The starting design was a 71-residue minibinder against ejaculatory bulb-specific protein 3-like from Aricia agestis.

Target sequence, possibly one domain of the protein: MTSAYDDIDDNFDHNSQLNDIKQLRQLLDCFLDKGYCTEVESHIKAHLPDQIITNCQNCDTVQKHFARIFFNNVKKNFPEEYEEYKKKYDLDGKHLESLEKAISTF

Starting binder: SARYKYREYLRSYNVMLKSYRRYQRQLKRNPGDEQTARKVAGFAKLLKAYEEELAKLKKKMKEEERRSRGN

A model of the two together, with the target as the first chain:
């Protein structure tokens, strides 16, 4: 067994954070400038505009899956905050629908 | 705090600026690439919005620092 394989398994567990409604709200508050960001969350946040504009072209499979779960769960649980997210990160309204289609199978 | 938000916005701005420059070079090499042209336009719009927000936050930071010094 290699340490690289163990790292892949650890990355796979990130989805449990998105399924916890409290952790999801905390992450969303970070992204919307309403709350504290951890260093990891600040790093993710800094790349959100790039990922949205490019359809996550430079994302790996784990990042695409994370984004898909994020959007699905935010739309389900926090639809008003999803609208705020769109206003902040998709100013002309032309990128998020395309992004969600591009990552829909991941 | 204005300083915290300034650091967060500057971080995103710098990431976007690097991508913007990369896609500008790609578009120069292939000017008919509509997908790259759309990315360049998207980055330009966000960069401008972030520059405006950074300017506002920088003003707030200076005011907060002035009050802390007892002026």
């Amino acid at each position: 067994m290699t340490s690289a394989y163990d790292d892949i398994d650890d990355n796979f567990d990130h989805n449990s954070q998105l399924n916890d409604i409290k952790q999801l709200r905390q992450l969303l508050d970070c992204f919307l400038d309403k709350g504290y960001c951890t260093e990891v969350e600040s790093h993710i946040k800094a790349h959100l505009p790039d990922q949205i504009i490019t359809n996550c072209q430079n994302c790996d499979t784990v990042q695409k899956h994370f984004a898909r779960i994020f959007f699905n769960n935010v739309k389900k649980n926090f639809p008003e905050e999803y609208e705020e997210y769109k206003k902040k990160y998709d100013l002309d309204g032309k990128h998020l629908e395309s992004l969600e289609k591009a990552i829909s199978t991941f | 705090s204005a300083r915290y938000k300034y650091r967060e916005y500057l971080r995103s701005y710098n990431v976007m600026l690097k991508s913007y420059r990369r896609y500008q070079r790609q578009l120069k090499r292939n000017p008919g690439d509509e997908q790259t042209a759309r990315k360049v336009a998207g980055f330009a719009k966000l960069l401008k919005a972030y520059e405006e927000e950074l300017a506002k936050l920088k003003k707030k930071m200076k005011e907060e620092e002035r009050r802390s010094r007892g002026n």

Two binder helices lay against a largely helical surface. Along the first, Y4, E8, Y9 and R11 made polar contacts, while S12, V15, M16, S19 and Y23 followed the target from A46 to T54. On the second, K39, F43 and L46 gathered around target I53, and binder K45 reached the target loop holding L91 and D92. All structures and binding effects here are computed predictions, not experimental results.

## Round 1: positions 12 and 23

Swapping S to N at position 12 and Y to H at position 23 sharply reduced predicted binding. S12 had rested against target A46, and Y23 against target T54. The variant could not be placed reliably, so neither swap could be singled out.

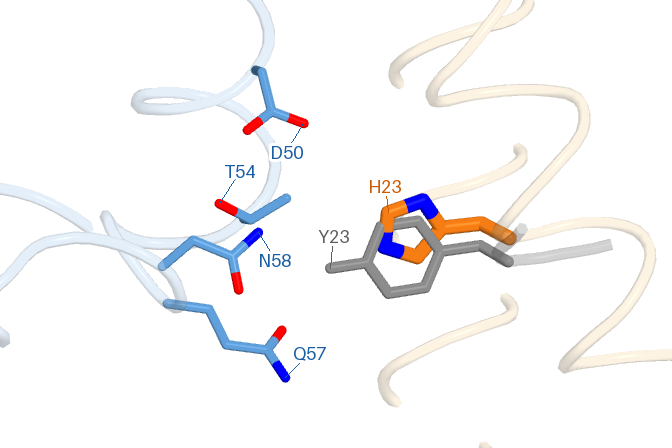
Y to H at position 23, with the old side chain gray, the new one orange, and target D50, T54, Q57 and N58 blue. Here and below, any dashes link polar atoms that lie close in one sampled model; the text follows the consensus of the predictions, so the two can differ.

## Round 2: positions 39 and 43

K to Q at position 39, with F to N at position 43, was expected to reduce affinity greatly. Both original residues had covered target I53 and T54, with K39 also hydrogen-bonding to target Q57. No dependable pose emerged, perhaps because shorter polar side chains covered this patch poorly.

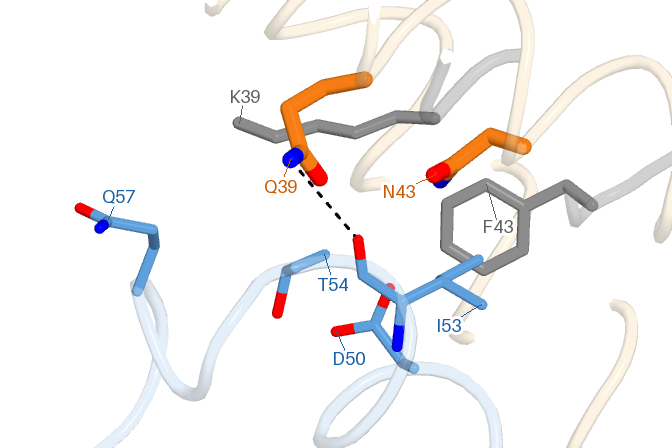
K to Q at position 39 and F to N at position 43, beside target D50, I53, T54 and Q57.

## Round 3: position 5

With K to L at position 5, predicted binding fell steeply. Lysine had only grazed target D33, and leucine only grazed target S42, yet the binder shifted. Y4 and E8 traded their bonds to target C37, S42 and K45 for bonds to E39 and H43. Position 5's own faint contacts did not explain the move.

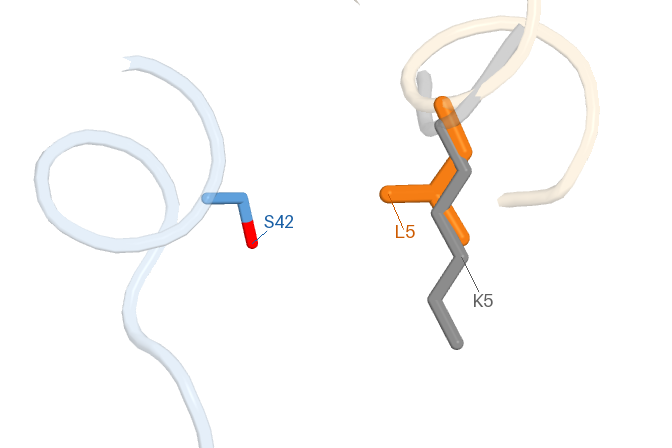
K to L at position 5 near target S42, with the old binder laid onto the new pose.

## Round 4: position 46

L to R at position 46 reduced predicted binding. Arginine kept leucine's contacts with target I53 and L91 and added a hydrogen bond to the backbone of target Y89, while binder K39 lost touch with I53. Placing a charge among these hydrophobic residues may have cost more than the bond returned.

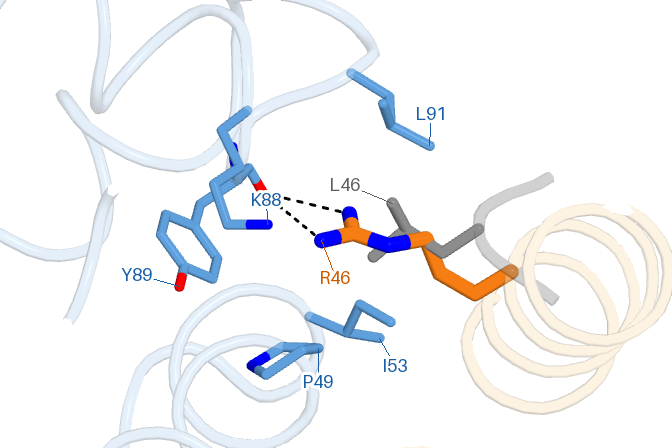
L to R at position 46, among target P49, I53, K88, Y89 and L91.

## Round 5: positions 5 and 43

Predicted binding was much reduced by K to Y at position 5 plus F to R at position 43. The pose was uncertain. Losing the ring that lay across target D50, I53 and T54 was a plausible cause, though position 5 could also have contributed.

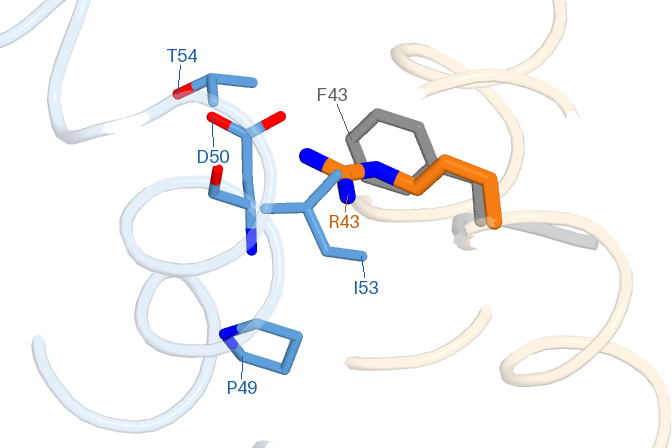
F to R at position 43, laid onto the earlier pose beside target P49, D50, I53 and T54.

## Round 6: positions 15 and 43

Pairing V to I at position 15 with F to W at position 43 greatly lowered expected affinity. Both swaps added bulk, where valine had met target H47 and phenylalanine had covered target I53. Crowding was possible, but there was no trustworthy pose to check.

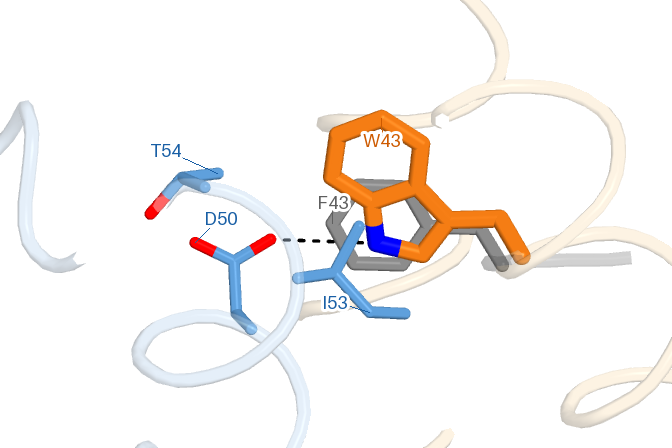
F to W at position 43, near target D50, I53 and T54.

## Round 7: positions 4 and 15

Y to A at position 4 and V to E at position 15 strongly reduced predicted binding. Alanine gave up tyrosine's hydrogen bond to the backbone of target C37, while E15 still touched target H47. Binder E8 and R11 also lost bonds to target S42 and E39, suggesting that this end of the helix had loosened.

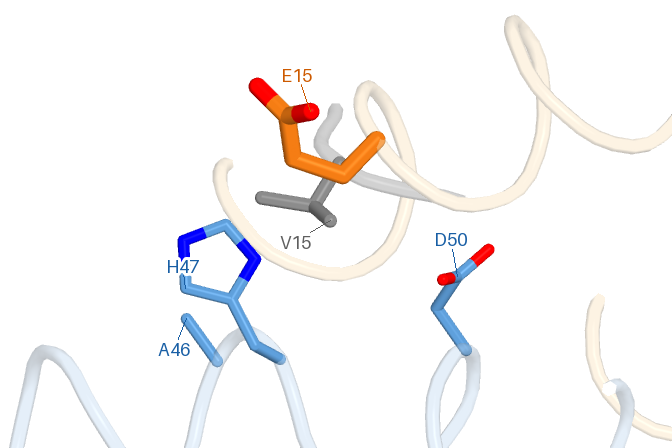
V to E at position 15, beside target A46, H47 and D50.

## Round 8: positions 5 and 43

K to P at position 5, alongside F to R at position 43, brought a large drop in predicted binding. No convincing pose was found. Proline may have disturbed the first helix, while arginine replaced an aromatic contact on the second.

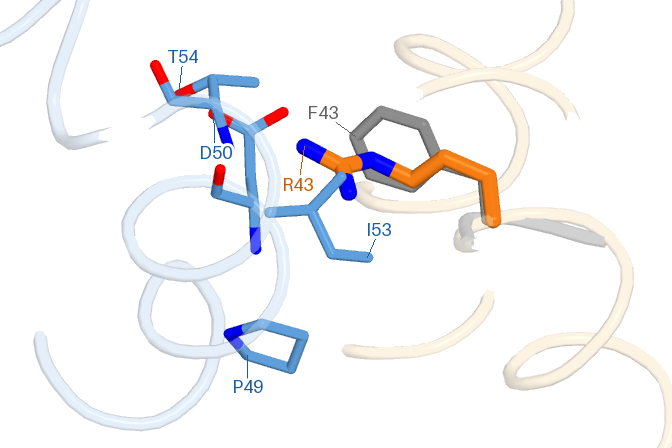
F to R at position 43, overlaid on the earlier pose with target P49, D50, I53 and T54.

## Round 9: position 49

A to L at position 49 left predicted binding essentially unchanged. Leucine settled against target L91, which alanine had hardly reached, but the extra contact brought no evident benefit. The starting design remained the current lead.

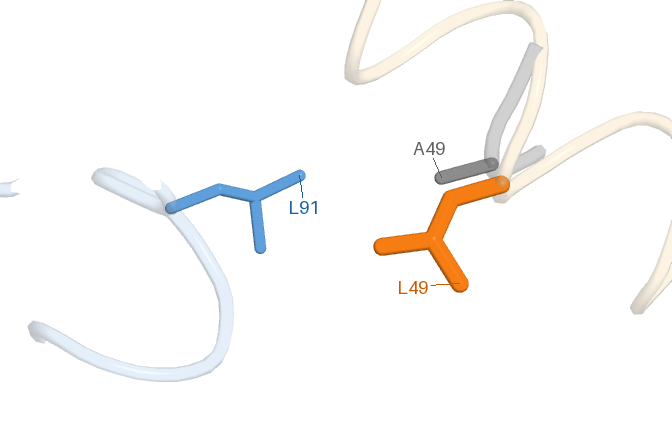
A to L at position 49, next to target L91.

## Round 10: position 12

S to T at position 12 improved predicted binding. Threonine kept the contact with target A46 and also reached P49, probably because its extra methyl group suited these small nonpolar residues. Binder R11 gained a contact with target S42, and binder R22 a salt bridge to target D50. This became the current lead.

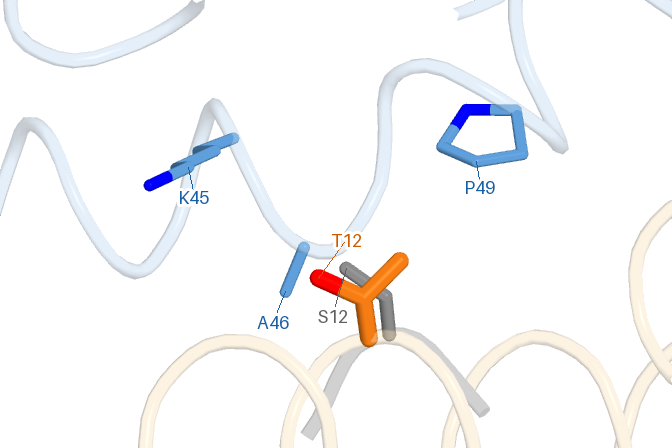
S to T at position 12, beside target K45, A46 and P49.

## Round 11: positions 8 and 49

Expected affinity stayed about level after E to Q at position 8 and A to E at position 49. Q8 kept the hydrogen bond to target S42 without the salt bridge to target K45, and E49 leaned on target L91. Binder R22's bridge also disappeared. Either those bridges mattered little or the effects cancelled. Neither swap was kept.

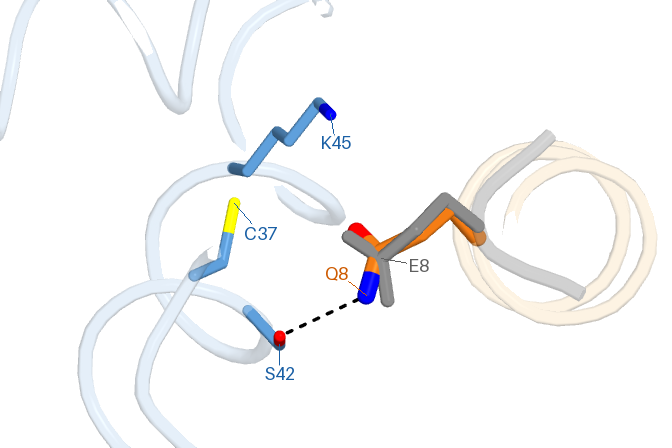
E to Q at position 8, near target C37, S42 and K45.

## Round 12: positions 5 and 46

K to L at position 5 with L to W at position 46 reduced predicted binding severely. In the current lead, L46 touched target P49 and L91, whereas tryptophan met P49 and Y89. The binder shifted and shed the same bonds as in round 3, so the position 5 swap may have been enough to cause the drop.

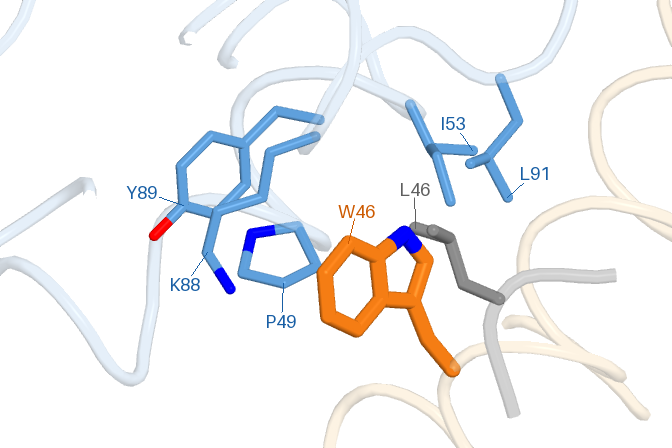
L to W at position 46, among target P49, I53, K88, Y89 and L91.

## Round 13: position 11

R to Y at position 11 was expected to reduce affinity. Tyrosine stayed against target A46 and hydrogen-bonded to target H43, but this apparently did not make up for arginine's salt bridge to target E39 and contact with S42.

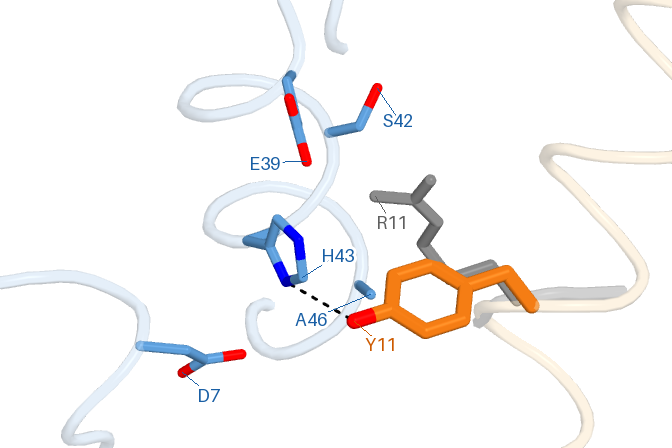
R to Y at position 11, near target E39, S42, H43 and A46.

## Round 14: positions 43 and 49

Combining F to W at position 43 with A to V at position 49 cut predicted binding heavily. Valine, like alanine, only brushed target L91. The larger ring reached target P49 but left T54, and binder R22, Y23 and K45 all lost contacts. That pointed toward tryptophan, although it was never tested alone.

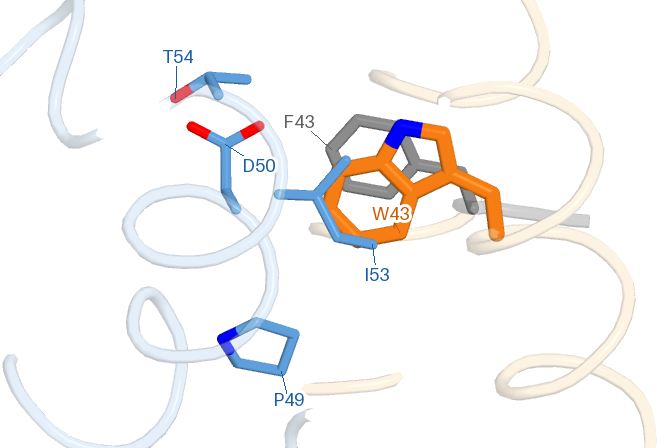
F to W at position 43, beside target P49, D50, I53 and T54.

## Round 15: positions 4 and 16

After Y to I at position 4 and M to T at position 16, predicted binding was far weaker. Isoleucine lost tyrosine's hold on target Y36 and C37, and threonine scarcely reached target P49, where methionine had rested. Both replacements may have been too short.

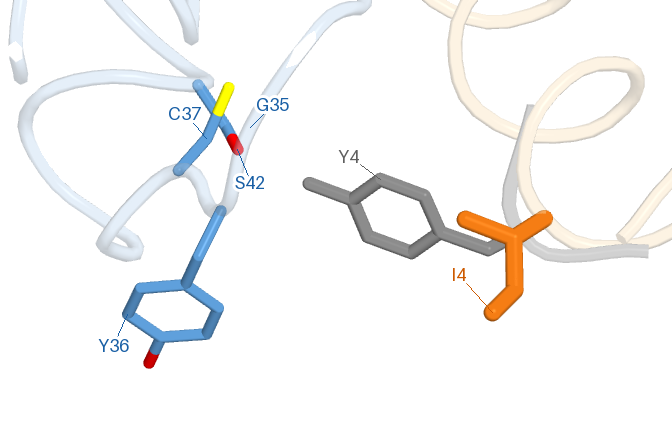
Y to I at position 4, near target G35, Y36, C37 and S42.

## Round 16: positions 9 and 11

Y to A at position 9 plus R to Q at position 11 lowered expected affinity. Alanine could not make tyrosine's hydrogen bonds to target D33 and K88. Glutamine still touched target A46 but lacked the charge to pair with target E39. Either loss could have mattered.

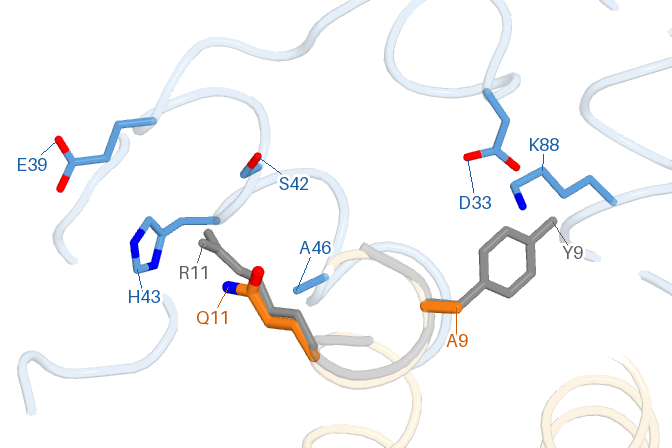
Y to A at position 9 and R to Q at position 11, with target D33, E39, A46 and K88.

## Round 17: positions 22 and 46

R to H at position 22 and L to M at position 46 were together expected to enhance affinity. Histidine dropped the salt bridge to target D50 and found no lasting partner. Methionine kept target P49 and L91 and added Y89, suggesting that a flexible, uncharged chain fitted well, though neither swap was isolated. Both joined T12 in the current lead.

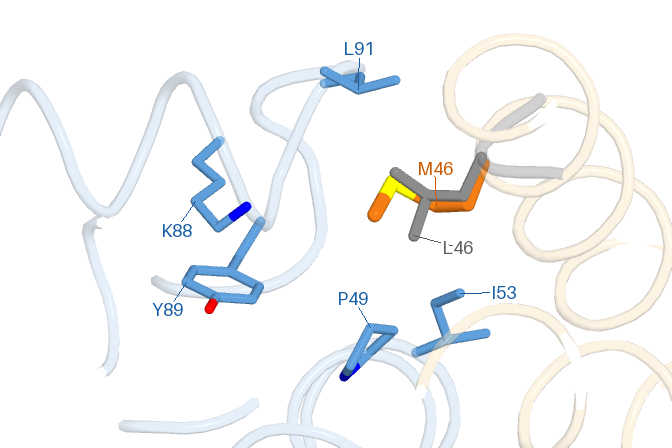
L to M at position 46, among target P49, I53, K88, Y89 and L91.

## Round 18: position 46

M to A at position 46 greatly reduced predicted binding. The contacts with target P49, Y89 and L91 vanished, and the binder adopted a different pose with alanine against target I53. A lone methyl group was probably too small to span the site, and methionine stayed.

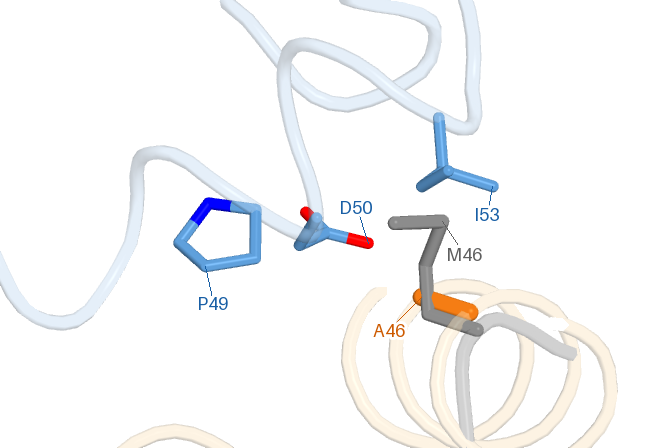
M to A at position 46 near target P49, D50 and I53, with the old binder laid onto the new pose.

## The final design and what the target favors

The best design came from round 17, with predicted binding much improved over the start. It carried S to T at position 12, R to H at position 22 and L to M at position 46.

Final binder: SARYKYREYLRTYNVMLKSYRHYQRQLKRNPGDEQTARKVAGFAKMLKAYEEELAKLKKKMKEEERRSRGN

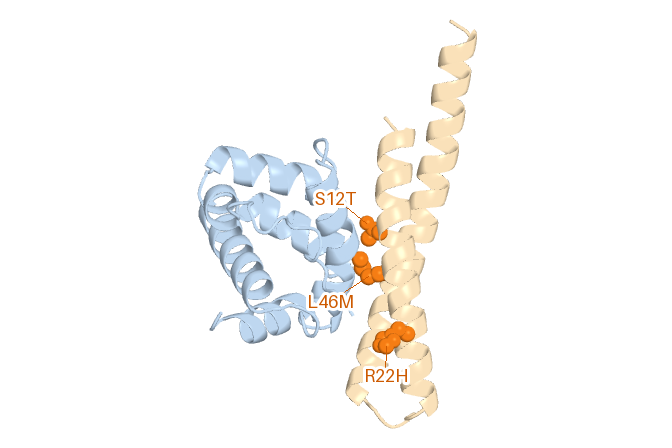
The final complex, with the target pale blue, the binder pale orange and the changed side chains as orange spheres.

In this confidently modelled interface, binder T12, M16 and M46 converged on target P49, while K39 and F43 covered target I53 and T54. The predictions favor threonine at position 12 and a long, uncharged side chain such as methionine at 46. They also favor keeping phenylalanine at 43, although it was only ever changed alongside another residue.

Around that center, they favor tyrosines at binder positions 4 and 9 for hydrogen bonds to target C37, D33 and K88, and arginine at 11 opposite target E39. Salt bridges from positions 8 and 22 looked dispensable, and a larger residue at 49 offered no clear gain. The predictions argue against arginine or alanine at 46, tyrosine at 11 and leucine at 5, where the original lysine seemed to matter despite making almost no contact.